Ranking minibinder variants against bacterial ribonuclease H

The binder covers a mixed surface on bacterial ribonuclease H: a cluster of acidic side chains, a polar stretch rich in asparagine, several basic residues, and an aromatic patch of tyrosine and tryptophan. The binder itself is a helical protein of 65 residues.

Target sequence: MMDKVYIYTDGACSGNPGKGGWGCILKYRGHEKELSGYCADTTNNRMELTAAIKGLQALKKPCHVALITDSRYVQQGINEWVNGWIARGWKTASQQPVKNVDLWQQLVIERDRHLSIDWQWVKGHAGHPENERADTLATDAVKNERGLSDE

Starting binder: QSIANLSPEELRAFAKDLRKMKKEVGAELFSAALTQVLSEMEPDDKFSPVDFRDELMKAIRKRQQ

Predicted structure:
């Protein structure tokens, strides 16, 4: 089995739009790193995307990664929709503008920079300890209006 | 399995489940979470009733934190 970096991500937002936060936990060979950040005017889906982007960006060299999210949006987008969006010039099959293109473009760049990414989905709030820790990082960033990775 | 393909009976059951959820969590929280889920859906995304309820409950729980 290949040595993988495990990245657990979650996003939170108090409105739509509103104050948002993102959280990541990176695990590799028994070491852990926690990241989180705040955004004053955002959405939940943007924070879910941001968590994935920031987690992957924290790895400065190409890695084998397992990325775990409770975001159906992120998992379905990267696994099922994004290639069609790119082929259509960032339009949906129904010819509507794709939402959050700026972040999707960043996520595709990070995906392609790494050696492999296994995109795993877990049901949120269902007793997955690392997902719950990432959720706490995100919600704390909202409450504090500052994440661990913010100045 | 998609909400778009439900029979009238299945649609009524789905609507009843949503009304029960609204009563349990309160109208303001439910409405905010519902608006979020609907506004953030991709136009072509076809949710099953289970997926939709799960997304709605996730949105509710995150707003309570």

The end of the binder's second helix meets target Asn16, Thr43, Asn45 and Lys99. The loop that follows crosses target Tyr73, Trp81 and Trp85, and the third helix runs past target Arg72 and Lys123 toward Asp10, Glu48 and Asp135. All structures, and all effects on binding, are computed rather than measured. Each round makes a mutation in the working design, the best binder so far, and is compared with it.

Round 1 is Lys46Asp, a charge reversal in the binder's loop, where the lysine only grazes target Arg72. Predicted affinity is lower. The variant has no reliable placement on the target, and so faint an original contact does not explain why.

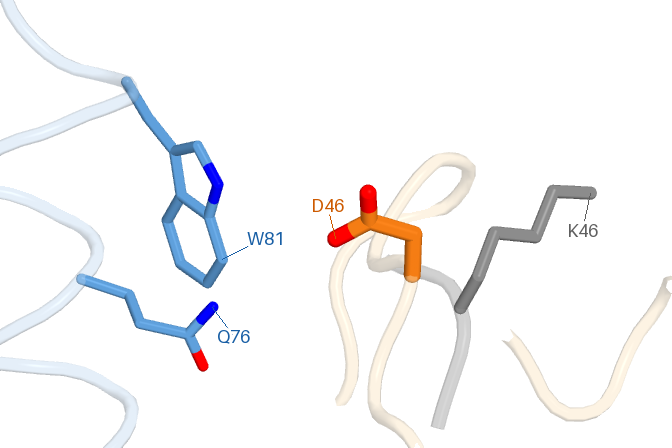
Lys46Asp with target Gln76 and Trp81, showing the old side chain in gray, the new one in orange and target residues in blue. Here and below, any dashes link polar atoms that lie close in one sampled model; only those that persist from model to model count as bonds in the text.

Round 2 makes Glu40Pro at the end of the second helix. The glutamate hydrogen-bonds to target Thr43 and lies against Asn45, bonding to it through both side chain and backbone. The modelled interaction gets weaker. No dependable pose emerges, plausibly because proline removes the carboxylate and strains the helix.

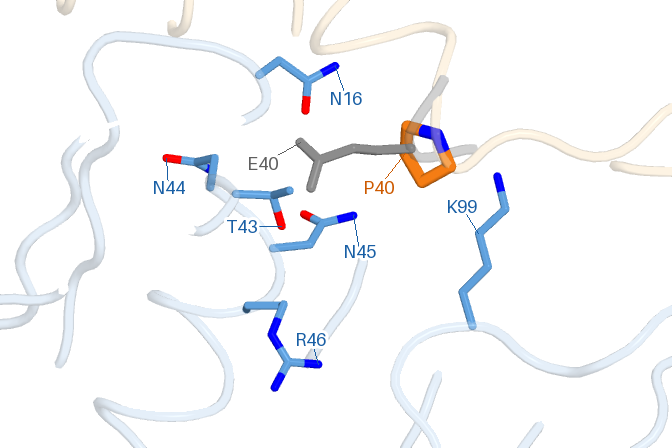
Glu40Pro, laid onto the working design's pose, with target Thr43, Asn45 and Arg46.

Round 3 brings Arg63Pro near the end of the third helix, where the arginine brushes target Ser14, Gly15 and Asn16. The variant ranks about the same and is not kept. The proline has no steady partner and the pose shifts: binder Phe47 reaches target Tyr73, while binder Asp45 leaves Arg72 and Trp81. Such exchanges may cancel out.

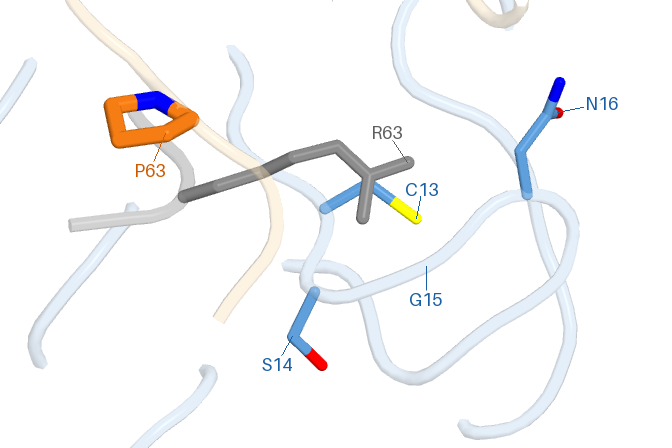
Arg63Pro with target Cys13, Ser14, Gly15 and Asn16.

Round 4, Glu40Lys, reverses the charge of the residue that holds target Thr43 and Asn45. The result is a predicted loss, with the binding position uncertain. A lysine side chain donates hydrogen bonds where glutamate accepts them, so it probably cannot serve the same partners.

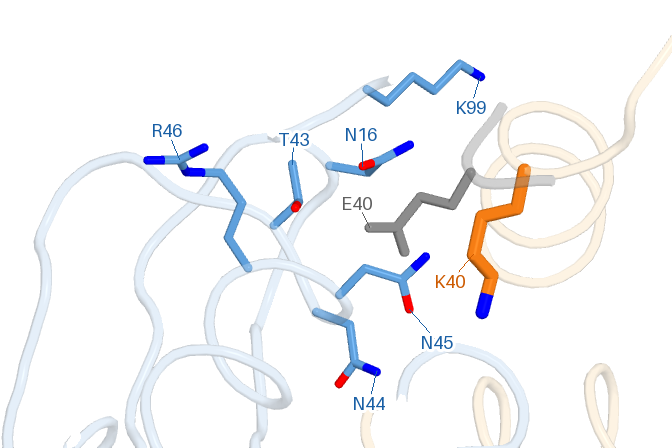
Glu40Lys, laid onto the working design's pose, with target Thr43, Asn45 and Arg46.

Round 5 tests Lys58Ile in the third helix, where the lysine hydrogen-bonds to the backbone of target Asp70. Predicted affinity falls. New contacts cannot be assigned with confidence, but a short, branched hydrocarbon cannot supply that bond and seems ill suited to acidic surroundings.

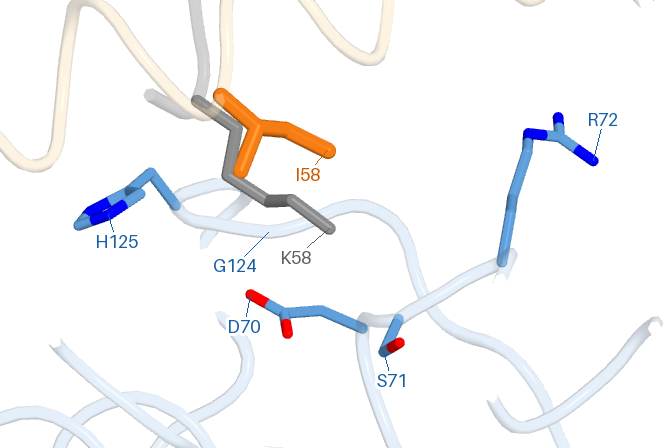
Lys58Ile with target Asp70, Ser71 and Arg72.

Round 6 is Asp44Pro in the loop. The aspartate hydrogen-bonds to target Ser94 and to the backbone of Ala93 and Ser94. This variant ranks lower and finds no clear pose. Proline may cost both the polar link and the loop shape that presents it.

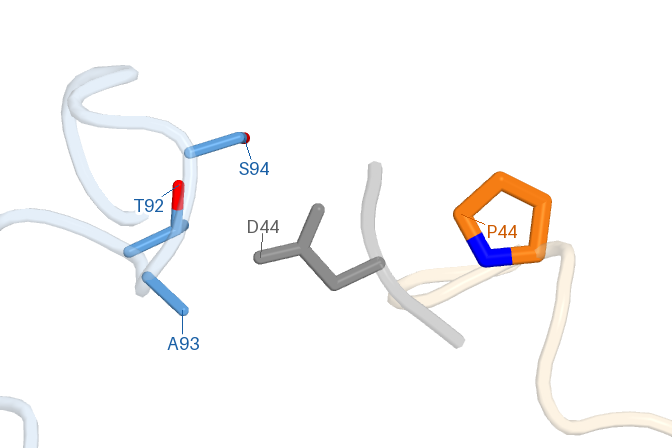
Asp44Pro, laid onto the working design's pose, with target Thr92, Ala93 and Ser94.

Round 7, Glu40Asn, offers target Thr43 and Asn45 an amide in place of the carboxylate. Predicted affinity is lower, and the arrangement of the complex is unresolved. Asparagine can accept hydrogen bonds, so glutamate's reach, its charge or both appear to matter.

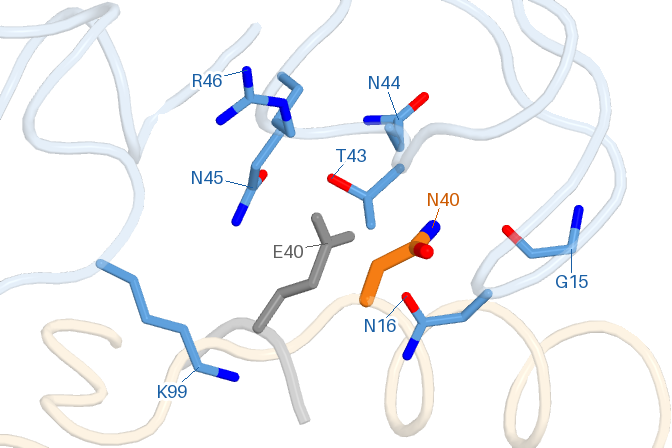
Glu40Asn with target Asn16, Thr43, Asn44 and Asn45.

Round 8 makes Met57Glu in the third helix, where the methionine has no consistent contact with the target. Predicted affinity rises, and this becomes the working design. The glutamate has no steady partner either, but its neighbour Lys58 gains a salt bridge to target Asp70. The benefit may be indirect, through how the helix presents that lysine.

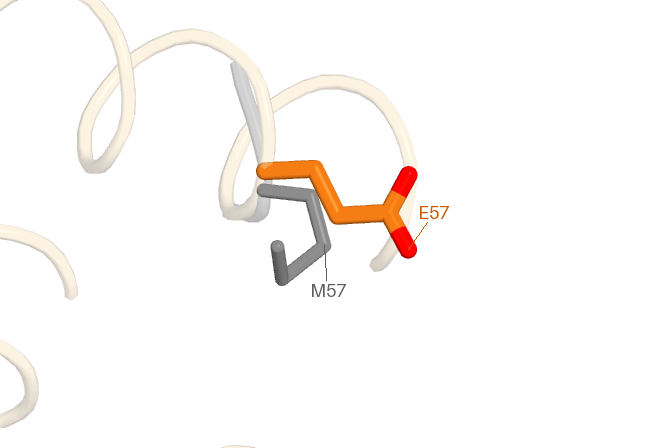
Met57Glu, with no target residue near enough to be drawn.

Round 9 applies Glu40Lys to the design carrying Glu57, in which Glu40 still bonds to target Thr43 and Asn45. The predicted loss is large. The variant cannot be placed reliably, which again suggests that this site needs a hydrogen-bond acceptor. Nearby target Arg46 may also disfavor a positive charge.

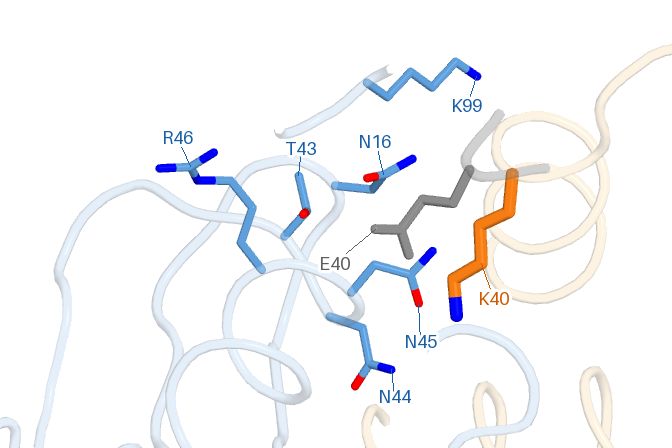
Glu40Lys, overlaid on the working design's pose, with target Thr43, Asn45, Arg46 and Lys99.

Round 10 is Asp45Lys in the loop, where the aspartate now simply rests against target Trp81. Predicted affinity is essentially unchanged, so Asp45 stays. The lysine also lies on Trp81, while binder Glu42 gains a hydrogen bond to target Tyr73 and binder Met41 loses its backbone bond to Lys99. The sign of the charge at position 45 seems to matter little.

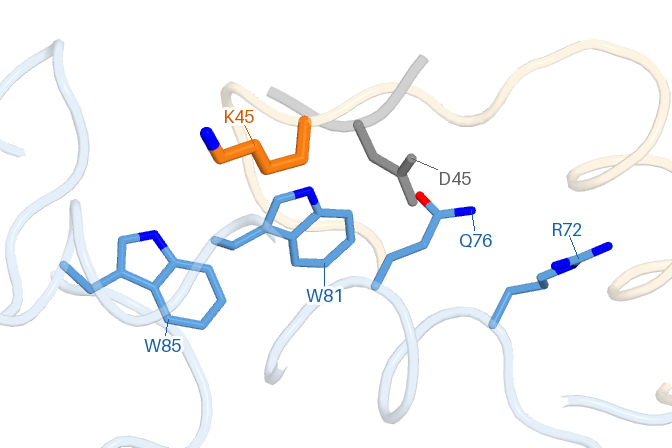
Asp45Lys with target Arg72, Gln76, Trp81 and Trp85.

Round 11 tries Glu40Asn with Glu57 present, again replacing the partner of target Thr43 and Asn45. The modelled interaction gets weaker, with no trustworthy pose. As before, a shorter, neutral side chain seems unable to stand in for glutamate.

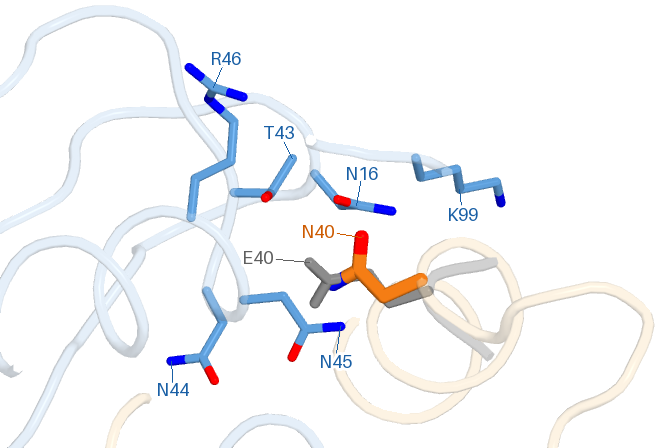
Glu40Asn with target Thr43, Asn44, Asn45 and Arg46.

Round 12 makes Asp54Phe in the third helix, where the aspartate forms a salt bridge with target Lys123. Predicted affinity falls sharply. Where the variant would sit is unclear, but the likely cost is the loss of a charge pair, perhaps compounded by the bulk of the ring.

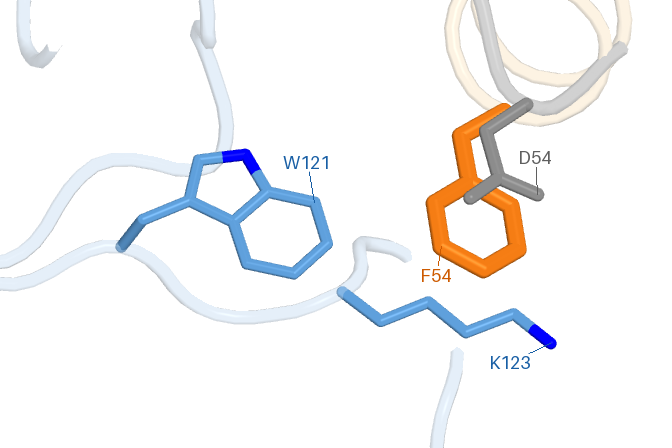
Asp54Phe with target Trp121 and Lys123.

Round 13 returns to Asp44Pro, with the aspartate now hydrogen-bonded to the backbone of target Ala93. The variant ranks far lower and has no well-defined pose. Proline's side chain cannot make that bond, and its rigidity may disturb neighbouring loop residues too.

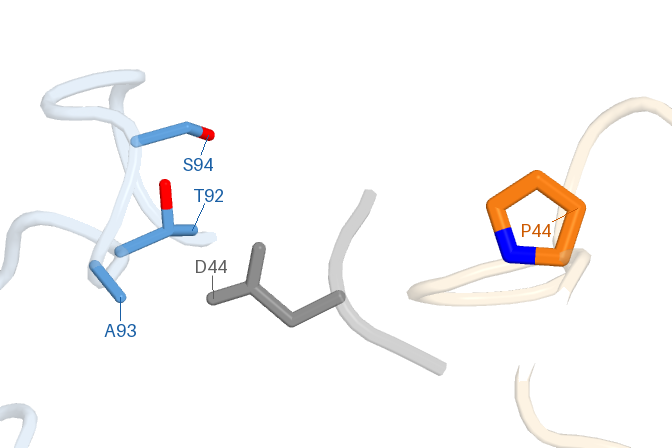
Asp44Pro, overlaid on the working design's pose, with target Thr92, Ala93 and Ser94.

Round 14 is Ser39Lys in the second helix. The serine hydrogen-bonds to target Asn16 and, through its own backbone, to Lys99. There is a predicted loss. The lysine keeps the Lys99 link but bonds to the backbone of Asn16 instead, and among other shifts binder Glu42 leaves target Tyr73. A small side chain may fit better, although contacts are also gained and do not clearly explain the result.

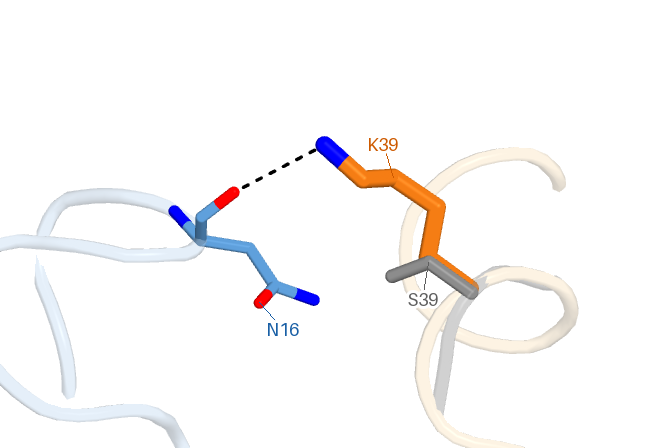
Ser39Lys with target Asn16.

Round 15 tests Asp51Ala in the third helix, where the aspartate lies against target Arg72 and forms a salt bridge with it. Predicted affinity is higher, and Ala51 joins Glu57 in the working design. Alanine still touches Arg72, while binder Asp54 moves its salt bridge from target Lys123 to Arg72 and settles against Trp121. The smaller residue may let Asp54 take over the arginine in a better geometry, so a salt bridge can be dispensable when another partner is close.

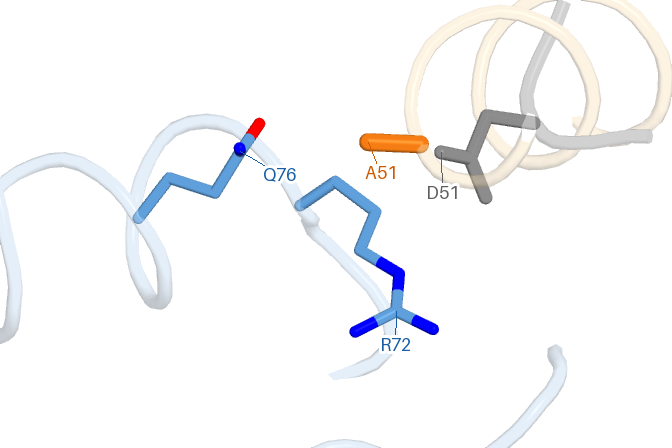
Asp51Ala with target Arg72 and Gln76.

Round 16 makes Asp45Met, replacing the loop aspartate that leans on target Trp81. The modelled interaction gets stronger, and Met45 is carried forward. The methionine spreads across target Tyr73, Gln76, Gly77, Trp81 and Trp85, and binder Asp44 gains a hydrogen bond to Trp85. A flexible, nonpolar chain probably fills this aromatic patch without the cost of burying a charge, which both aspartate and lysine would face.

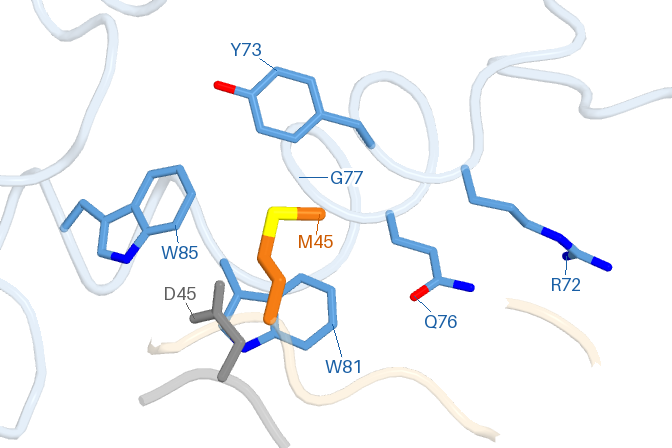
Asp45Met with target Tyr73, Gln76, Gly77, Trp81 and Trp85.

Round 17, Met45Tyr, puts an aromatic ring where methionine touches target Tyr73, Gln76, Gly77 and the two tryptophans. Predicted affinity is far lower, so Met45 stays. The tyrosine contacts Trp81 and Trp85 and hydrogen-bonds to the latter, but no longer meets Tyr73, Gln76 or Gly77. The rigid ring probably cannot enter the space that methionine bends into.

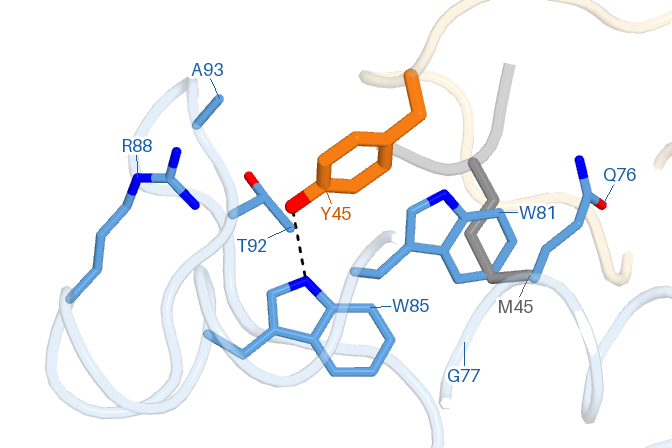
Met45Tyr with target Gln76, Gly77, Trp81 and Trp85.

The best design overall is the one from round 16, Asp45Met/Asp51Ala/Met57Glu. Its predicted affinity is far higher than that of the starting binder, and its interface is modelled with confidence.

Final binder: QSIANLSPEELRAFAKDLRKMKKEVGAELFSAALTQVLSEMEPDMKFSPVAFRDELEKAIRKRQQ

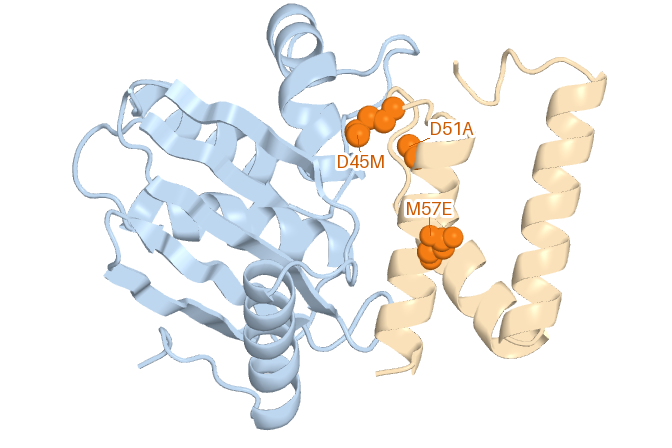
The whole final complex, with the target pale blue, the binder pale orange and the side chains of Asp45Met/Asp51Ala/Met57Glu as orange spheres.

In the binder's second helix, the predictions favor glutamate at position 40, with the length and charge to engage target Thr43 and Asn45. Proline, lysine and asparagine all rank lower there. Next to it, serine is preferred to lysine at 39, facing target Asn16.

In the loop, they favor aspartate at 44, which in the final complex bonds to target Trp85, Arg88 and the backbone of Ala93, and a flexible, nonpolar methionine at 45 for the aromatic patch. Lysine ranks above aspartate at 46, for reasons the contacts leave open.

Along the third helix, they favor a small alanine at 51 against target Arg72, followed by complementary charges. In the final complex, binder Asp54 pairs with target Arg72 and Lys123, and binder Glu57 also reaches Lys123. Binder Lys58 pairs with target Glu48 and Asp70, and binder Lys62, which is never varied, with Asp10 and Asp135.

The predictions argue against proline at binder positions 40 and 44, although it is tolerated at the peripheral position 63. They also argue against trading the charges at 54 and 58 for hydrophobic side chains such as phenylalanine and isoleucine, and against tyrosine at 45, where shape appears to count for more than matching one aromatic ring with another.